A binder for this site on EutM, an ethanolamine utilization protein from Halanaerobium, has to cover oily and charged groups at once. Leucine, isoleucine and aromatic side chains on the target's strands and a neighbouring helix lie close to acids and bases, which are costly to take out of water unless they find a partner. Every structure and effect described here comes from computational prediction, and none is measured.

The target sequence is: MANQSVGLIEVRGLVSAVHVVDAMVKAAGVKHLSTKKDLGGGLVTIVVEGDVGSVKAAVDAGKNSVSGRAEVFCAEIIPRPHPGLTKYLK

The 66-residue starting binder is: SDEELEEAVRRLVRLLASGKKPEAKDYELAARLLAKNPEKREKFFESLRKIAPAEAAILRIIVRSL

In silico complex, binder last:
């Protein structure tokens, strides 16, 4: 079924991104799909999926894990991403 | 060209503002044009992030894939 939600957190730096992933997967039953590094900017995007409640909890935990230490550029939930985009999220 | 990039961007923004979900091809067209215009990428992403942060992150991911 293509009713999974996707959570995105974008932070600067791979160290912060690792903390974010750890916090997200410990906080809720989400699947870590990918970690996407920006080639030129140092931004790292963490992509997780799960039901909407789990994704919301994971996104909240992830952004809180670096609160006050790193800037969060994106912390968003996409309830039903377009199926044609899933190849980019893995 | 700058005109093509701006038109692709306007189309993406119009779709989002009208409540429609852009198709993968709409994102892909904008991504290809951004890849050809690297000096305009950050301005565009910063502007888009203000109105559609998740979609801006997706677009950045697609540009990286090209």
């Amino acid at each position: 079924m293509a009713n999974q939600s996707v959570g995105l957190i974008e932070v600067r730096g791979l160290v912060s991104a690792v903390h974010v992933v750890d916090a997200m997967v410990k906080a809720a039953g989400v699947k870590h799909l990918s970690t996407k590094k920006d080639l030129g900017g140092g931004l790292v995007t963490i992509v997780v999926e799960g039901d909407v409640g789990s994704v919301k909890a994971a996104v909240d935990a992830g952004k809180n894990s670096v609160s006050g230490r790193a800037e969060v550029f994106c912390a968003e939930i996409i309830p039903r991403p377009h199926p044609g985009l899933t190849k980019y999220l893995k | 060209s700058d005109e093509e990039l701006e038109e692709a961007v306007r189309r993406l923004v119009r779709l989002l503002a009208s409540g429609k979900k852009p198709e993968a091809k709409d994102y892909e067209l904008a991504a290809r044009l951004l890849a050809k215009n690297p000096e305009k990428r950050e301005k565009f992403f910063e502007s888009l992030r203000k109105i559609a942060p998740a979609e801006a992150a997706i677009l950045r991911i697609i540009v990286r894939s090209l």

Round 1 makes two substitutions in the binder's helix 4, R60N and I62Y. Arg60 forms salt bridges with the target's Glu10 and Asp38, and Ile62 rests against target Tyr88. The predicted hold on the target is far looser, so the starting design stays. No reliable pose emerges, and lost charge pairing cannot be separated from the added bulk.

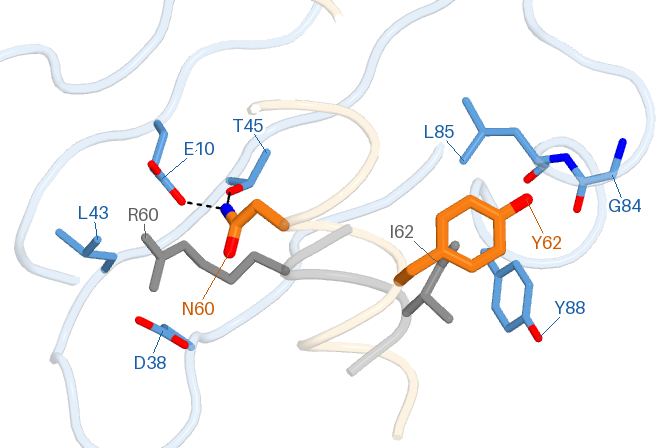
R60N and I62Y near target Glu10, Asp38 and Tyr88, with old side chains gray, new ones orange and target residues blue. Here and below, any dashes link polar atoms that lie close in one sampled model; some don't hold up in repeat predictions, and the text doesn't count them.

Round 2 tries R64N, also in helix 4, where Arg64 hydrogen-bonds to the backbone of target Lys36 and Lys37 and leans on Lys37. Swapping in asparagine is predicted to give a stronger binder, which becomes the best design so far. Asn64 hydrogen-bonds to target Asp38, and binder Ile61 gains target Thr45, though binder Ser65 leaves target Tyr88. A short, neutral amide plausibly suits a spot beside two lysines better than another positive charge.

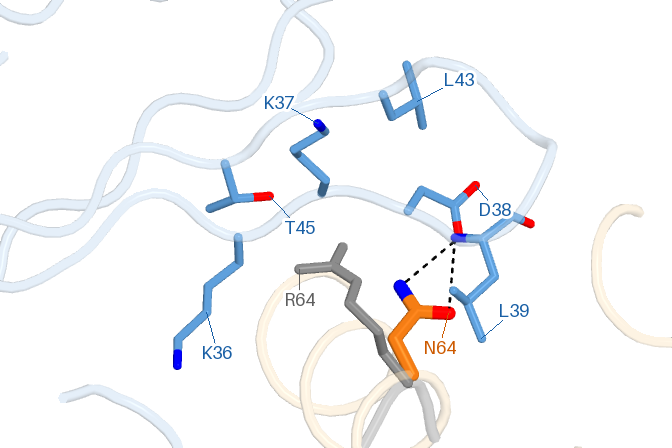
R64N beside target Lys36, Lys37 and Asp38.

Round 3 tests R60K. Arg60 pairs with the target's Glu10 and Asp38 and lies against Asp38 and Leu43. With lysine introduced, binding is expected to weaken, and the substitution is dropped. Lys60 keeps only the Glu10 bridge. Charge alone seems insufficient, since arginine's broad, flat guanidinium group can engage more neighbours than a single amine.

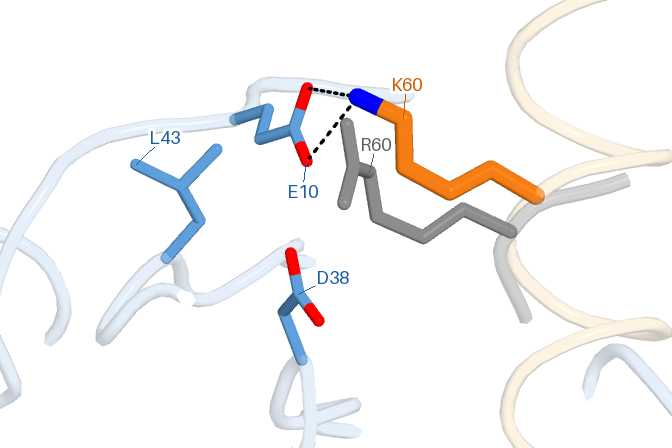
R60K with target Glu10, Asp38 and Leu43.

Round 4 makes R49K in helix 3, where Arg49 lies against target Phe73. The calculations indicate that this strongly disfavors the complex, so arginine stays. Lys49 hydrogen-bonds to the backbone of Phe73 but no longer packs on the residue, and binder Ala57 loses target Cys74. The hydrogen bond is apparently a poor replacement for arginine's contact with an aromatic residue.

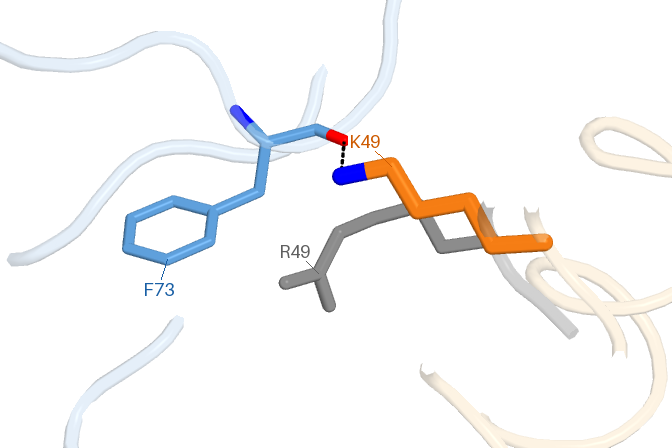
R49K next to target Phe73.

Round 5 combines P22H and I62Y. Binder Pro22, in a loop, grazes target His82, while Ile62 sits on target Tyr88. The variant is predicted to bind less readily and is set aside. His22 makes a backbone-to-backbone hydrogen bond with His82, and Tyr62 still meets Tyr88, but binder Lys21 loses target Arg80 and His82. Both variants carrying I62Y fare poorly, which casts suspicion on it without isolating it.

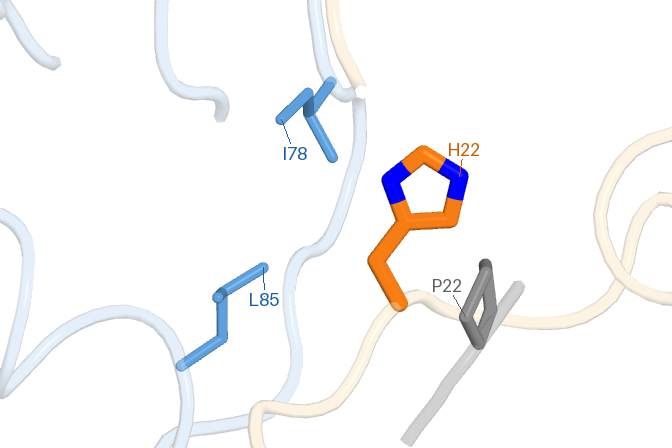
P22H with target Ile78 and Leu85, the old binder laid onto the new pose.

Round 6 introduces A54D in helix 4, where Ala54 nestles against target Glu76 and Ile78. The modelled hold is much looser, and alanine is kept. The variant has no dependable pose, but a carboxylate pressed between another acid and a hydrocarbon would probably suffer both repulsion and loss of water.

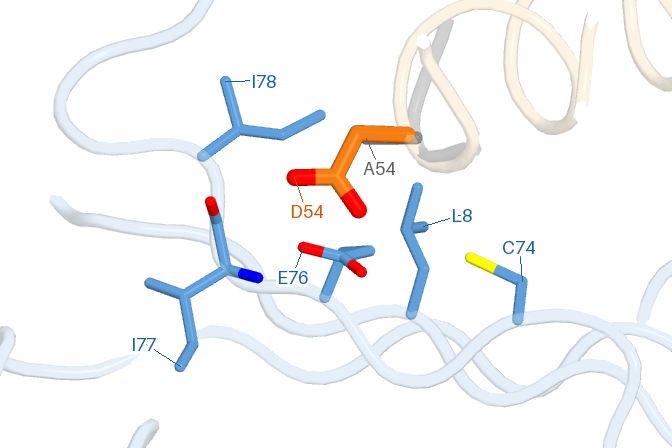
A54D near target Glu76 and Ile78, the variant laid onto the earlier design's pose.

Round 7 tries K21S. This loop lysine hydrogen-bonds to the backbone of target Arg80 and touches His82. Serine is predicted to leave the binder about equally good, and it is not adopted. Ser21 makes no lasting contact with the target, which suggests that the lysine's contacts contribute little.

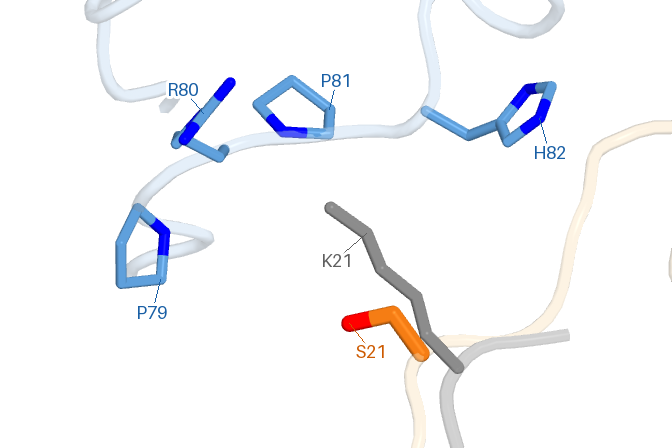
K21S beside target Arg80 and His82.

Round 8 makes F44K in helix 3, where Phe44 has no steady contact with the target. With lysine here, binding is expected to improve, giving a new best design so far. Lys44 has no steady contact either. Elsewhere, binder Ile58 gains target Leu8, Asn64 bonds to the backbone of target Lys37, and binder Glu42 is no longer close to the like charge of target Asp38, although Arg60 loses its bridge to target Glu10. The effect is presumably indirect, perhaps through how the helices settle.

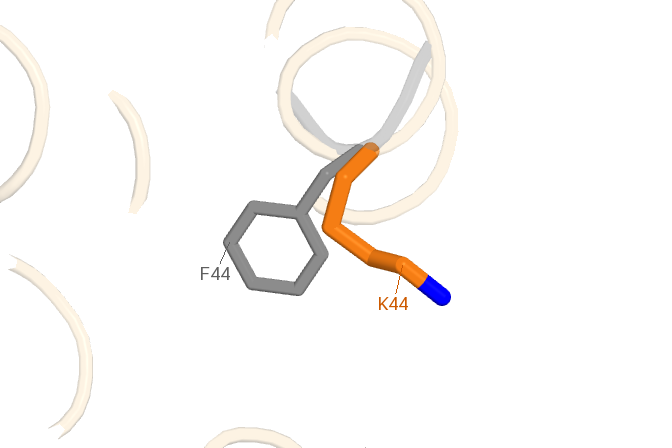
F44K, with no target residue close enough to draw.

Round 9 tests A57M in helix 4, where Ala57 sits against target Cys74. By calculation, methionine strongly disfavors the complex, and it is discarded. Met57 touches the target's Leu8, Ile9, Glu10, Cys74 and Glu76, but binder Arg49 loses target Glu71 and Phe73, and Ile58 loses target Leu8. The long side chain probably acts as a wedge, making its own contacts at the expense of others.

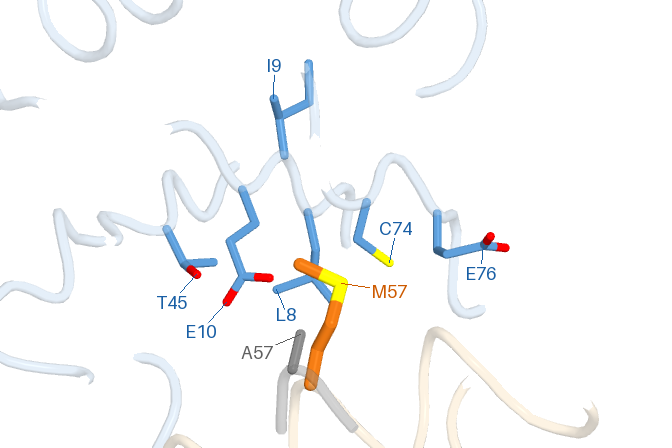
A57M among target Leu8, Glu10, Cys74 and Glu76.

Round 10 pairs E23P with L33F. Binder Glu23, in a loop, rests on target His82, while Leu33 in helix 2 has no steady target contact. The variant is predicted to bind more readily, and both substitutions join the best design so far. Pro23 only brushes His82, and Phe33 stays off the interface. Binder Arg60 regains target Glu10 and reaches Leu39, while a few contacts go, including binder Ile58 on target Leu85. Proline may stiffen the loop and phenylalanine may alter the binder's own packing, but neither can be credited alone.

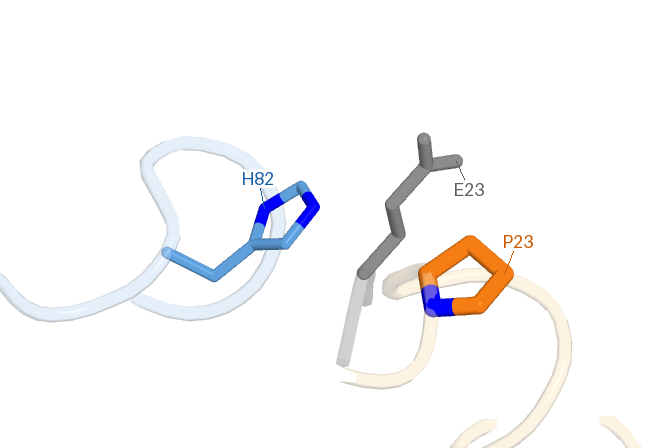
E23P beside target His82.

Round 11 makes I58Q in helix 4, where Ile58 packs against the target's Leu8 and Ile78. The predicted hold is far looser, so isoleucine remains. Gln58 instead lies against target Pro81, His82 and Leu85 and bonds to the His82 backbone, while binder Arg49, Arg60 and Asn64 each lose a contact. A polar amide seems unable to anchor the helix on this oily patch.

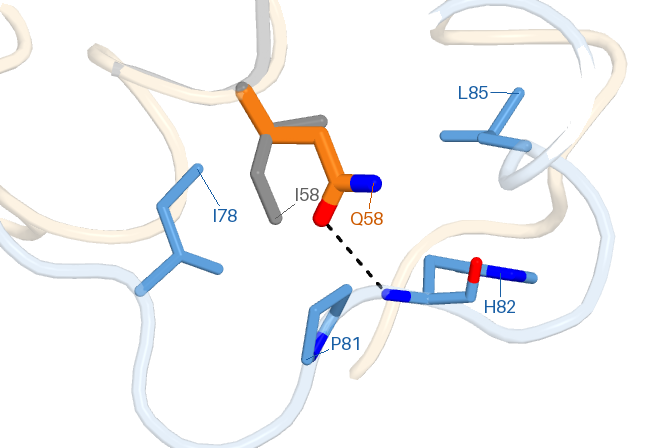
I58Q with target Ile78, Pro81, His82 and Leu85, the old binder laid onto the new pose.

Round 12 combines S47E in helix 3 with E55D in helix 4. Neither original residue steadily touches the target. The swap is expected to give a weaker binder and is not kept. The new residues also stay clear, but binder Ile58 loses target Leu8, and binder Glu42 again approaches target Asp38. Added negative charge may be unhelpful, though the contacts do not settle the cause.

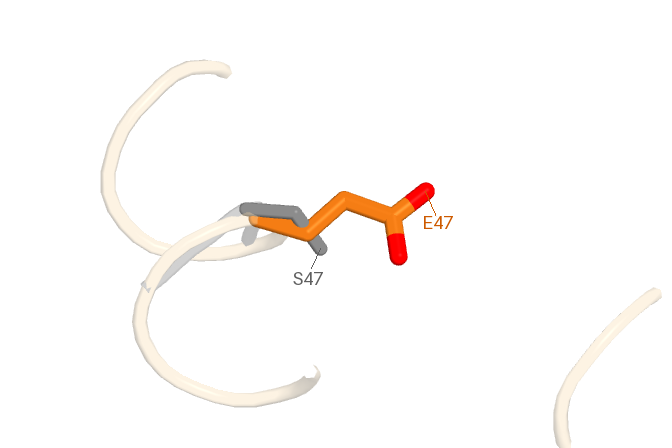
S47E, with no target residue near enough to draw.

Round 13 brings K21E and A57S. Binder Lys21 now just skims target Arg80, and Ala57 lies on target Cys74. With both introduced, predicted binding stays about the same, and neither is carried forward. Glu21 touches target His82, while Ser57 keeps Cys74 and hydrogen-bonds to target Glu10. Serine seems small enough to fit where methionine does not.

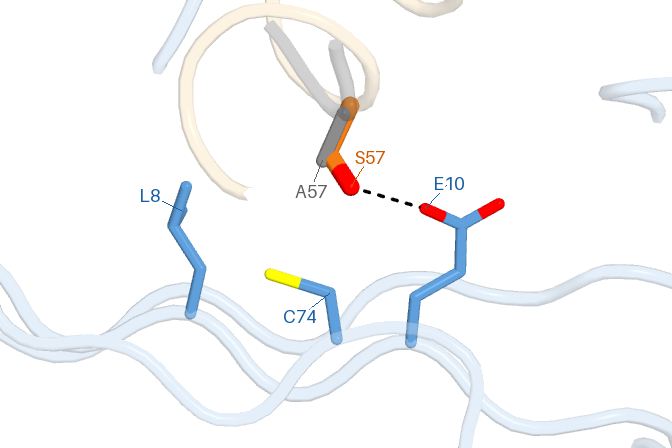
A57S with target Leu8, Glu10 and Cys74.

Round 14 tries I62N, replacing the isoleucine that rests on target Tyr88. The calculations weigh heavily against this complex, and Ile62 stays. Asn62 still touches Tyr88, while binder Ala24 loses target Leu85. Touching is apparently not enough, as an amide offers the ring much less nonpolar surface than isoleucine does.

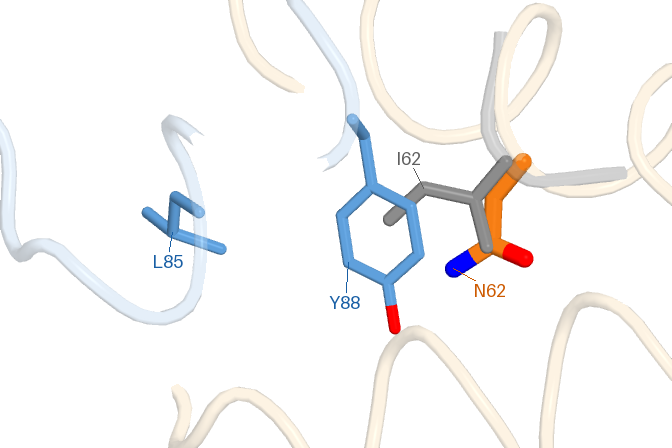
I62N near target Leu85 and Tyr88.

Round 15 joins E55D and A57S. Binder Glu55 has no steady target contact, and Ala57 meets target Cys74. The variant is predicted to bind much as before and is not adopted. Asp55 remains off the interface, and Ser57 again bonds to target Glu10, perhaps only repaying the cost of burying its hydroxyl. That E55D is tolerated here points tentatively to S47E as the trouble in round 12.

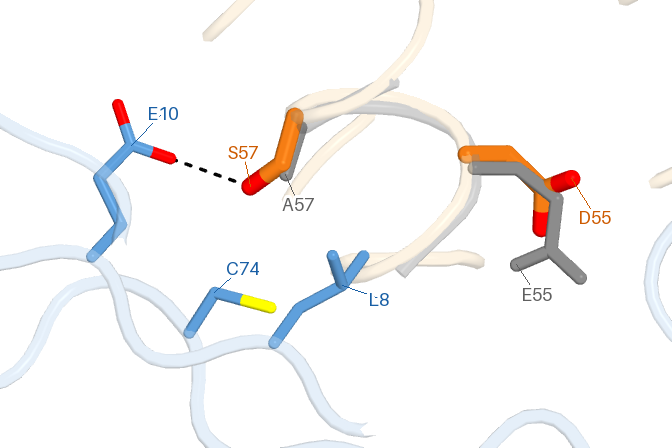
A57S and E55D, with target Leu8, Glu10 and Cys74.

Round 16 makes R49A, shortening the arginine that lies on target Phe73. The computed hold is looser, so Arg49 is retained. Ala49 makes no steady target contact, and binder Ile58 loses target Leu8. Both lysine and alanine give up the packing on Phe73, which suggests that it matters, though this does not explain why lysine, in an earlier design, costs more.

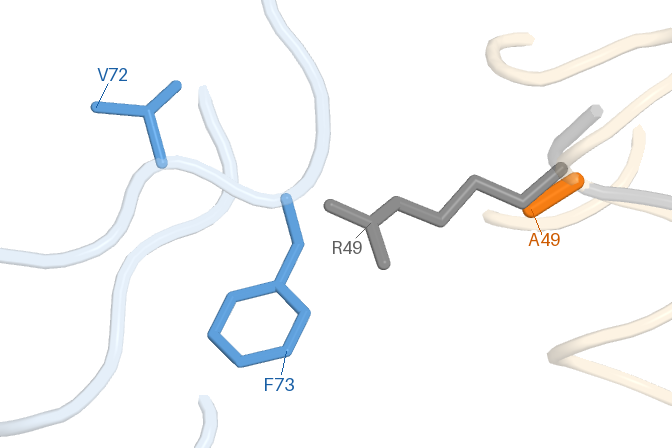
R49A near target Val72 and Phe73.

Round 17 tests K21E alone, where Lys21 makes only glancing contact with target Arg80. Glutamate is predicted to give about as good a binder, and lysine is left in place. Glu21 rests on target His82. With positive, neutral and negative side chains faring alike, this loop position appears permissive.

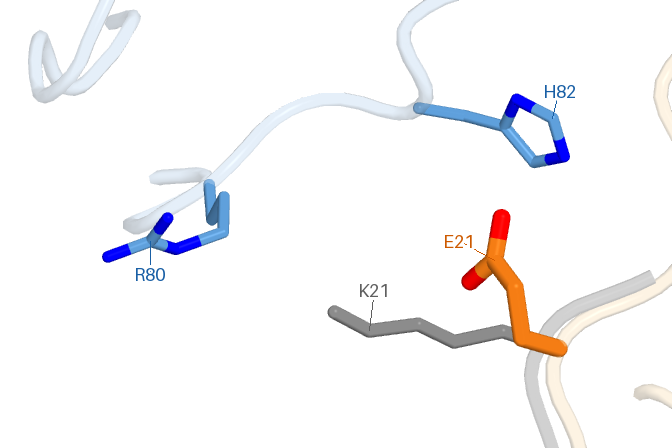
K21E beside target Arg80 and His82.

The best design overall comes from round 10 and carries E23P, L33F, F44K and R64N. It is predicted to bind far better than the starting design, with a confidently modelled interface.

Its sequence is: SDEELEEAVRRLVRLLASGKKPPAKDYELAARFLAKNPEKREKKFESLRKIAPAEAAILRIIVNSL

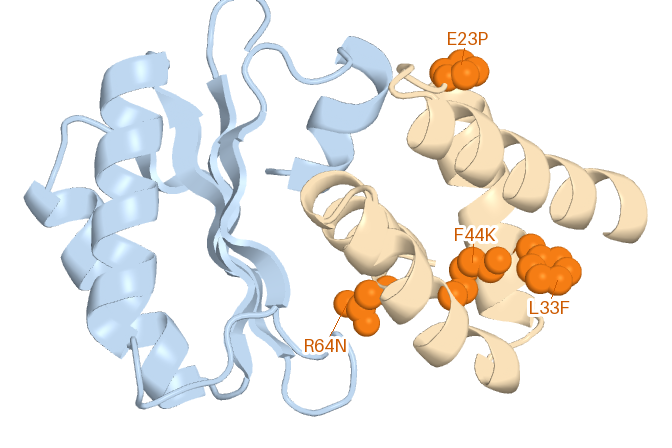
The whole final complex, with the target pale blue, the binder pale orange and side chains that differ from the start as orange spheres.

The predictions favor a binder whose helix 4 lays branched, nonpolar side chains on this target, with Ile58 on the target's Leu8 and Ile78, and Ile62 on its Tyr88. They favor small residues where that helix comes close: alanine at 54 against target Glu76 and Ile78, and alanine or serine at 57 against target Cys74. Arginine is preferred to lysine at 49, on target Phe73, and at 60, by target Glu10 and Leu43, while neutral asparagine suits 64 beside target Lys37. Binder Ala24, Tyr27, Glu28, Pro53 and Ile61 complete the modelled interface but are untested, and position 21 tolerates variety. The predictions count against an acid at 54, bulk at 57 and polar amides at 58 or 62, and they suggest that positions off the interface, such as 44, also deserve attention.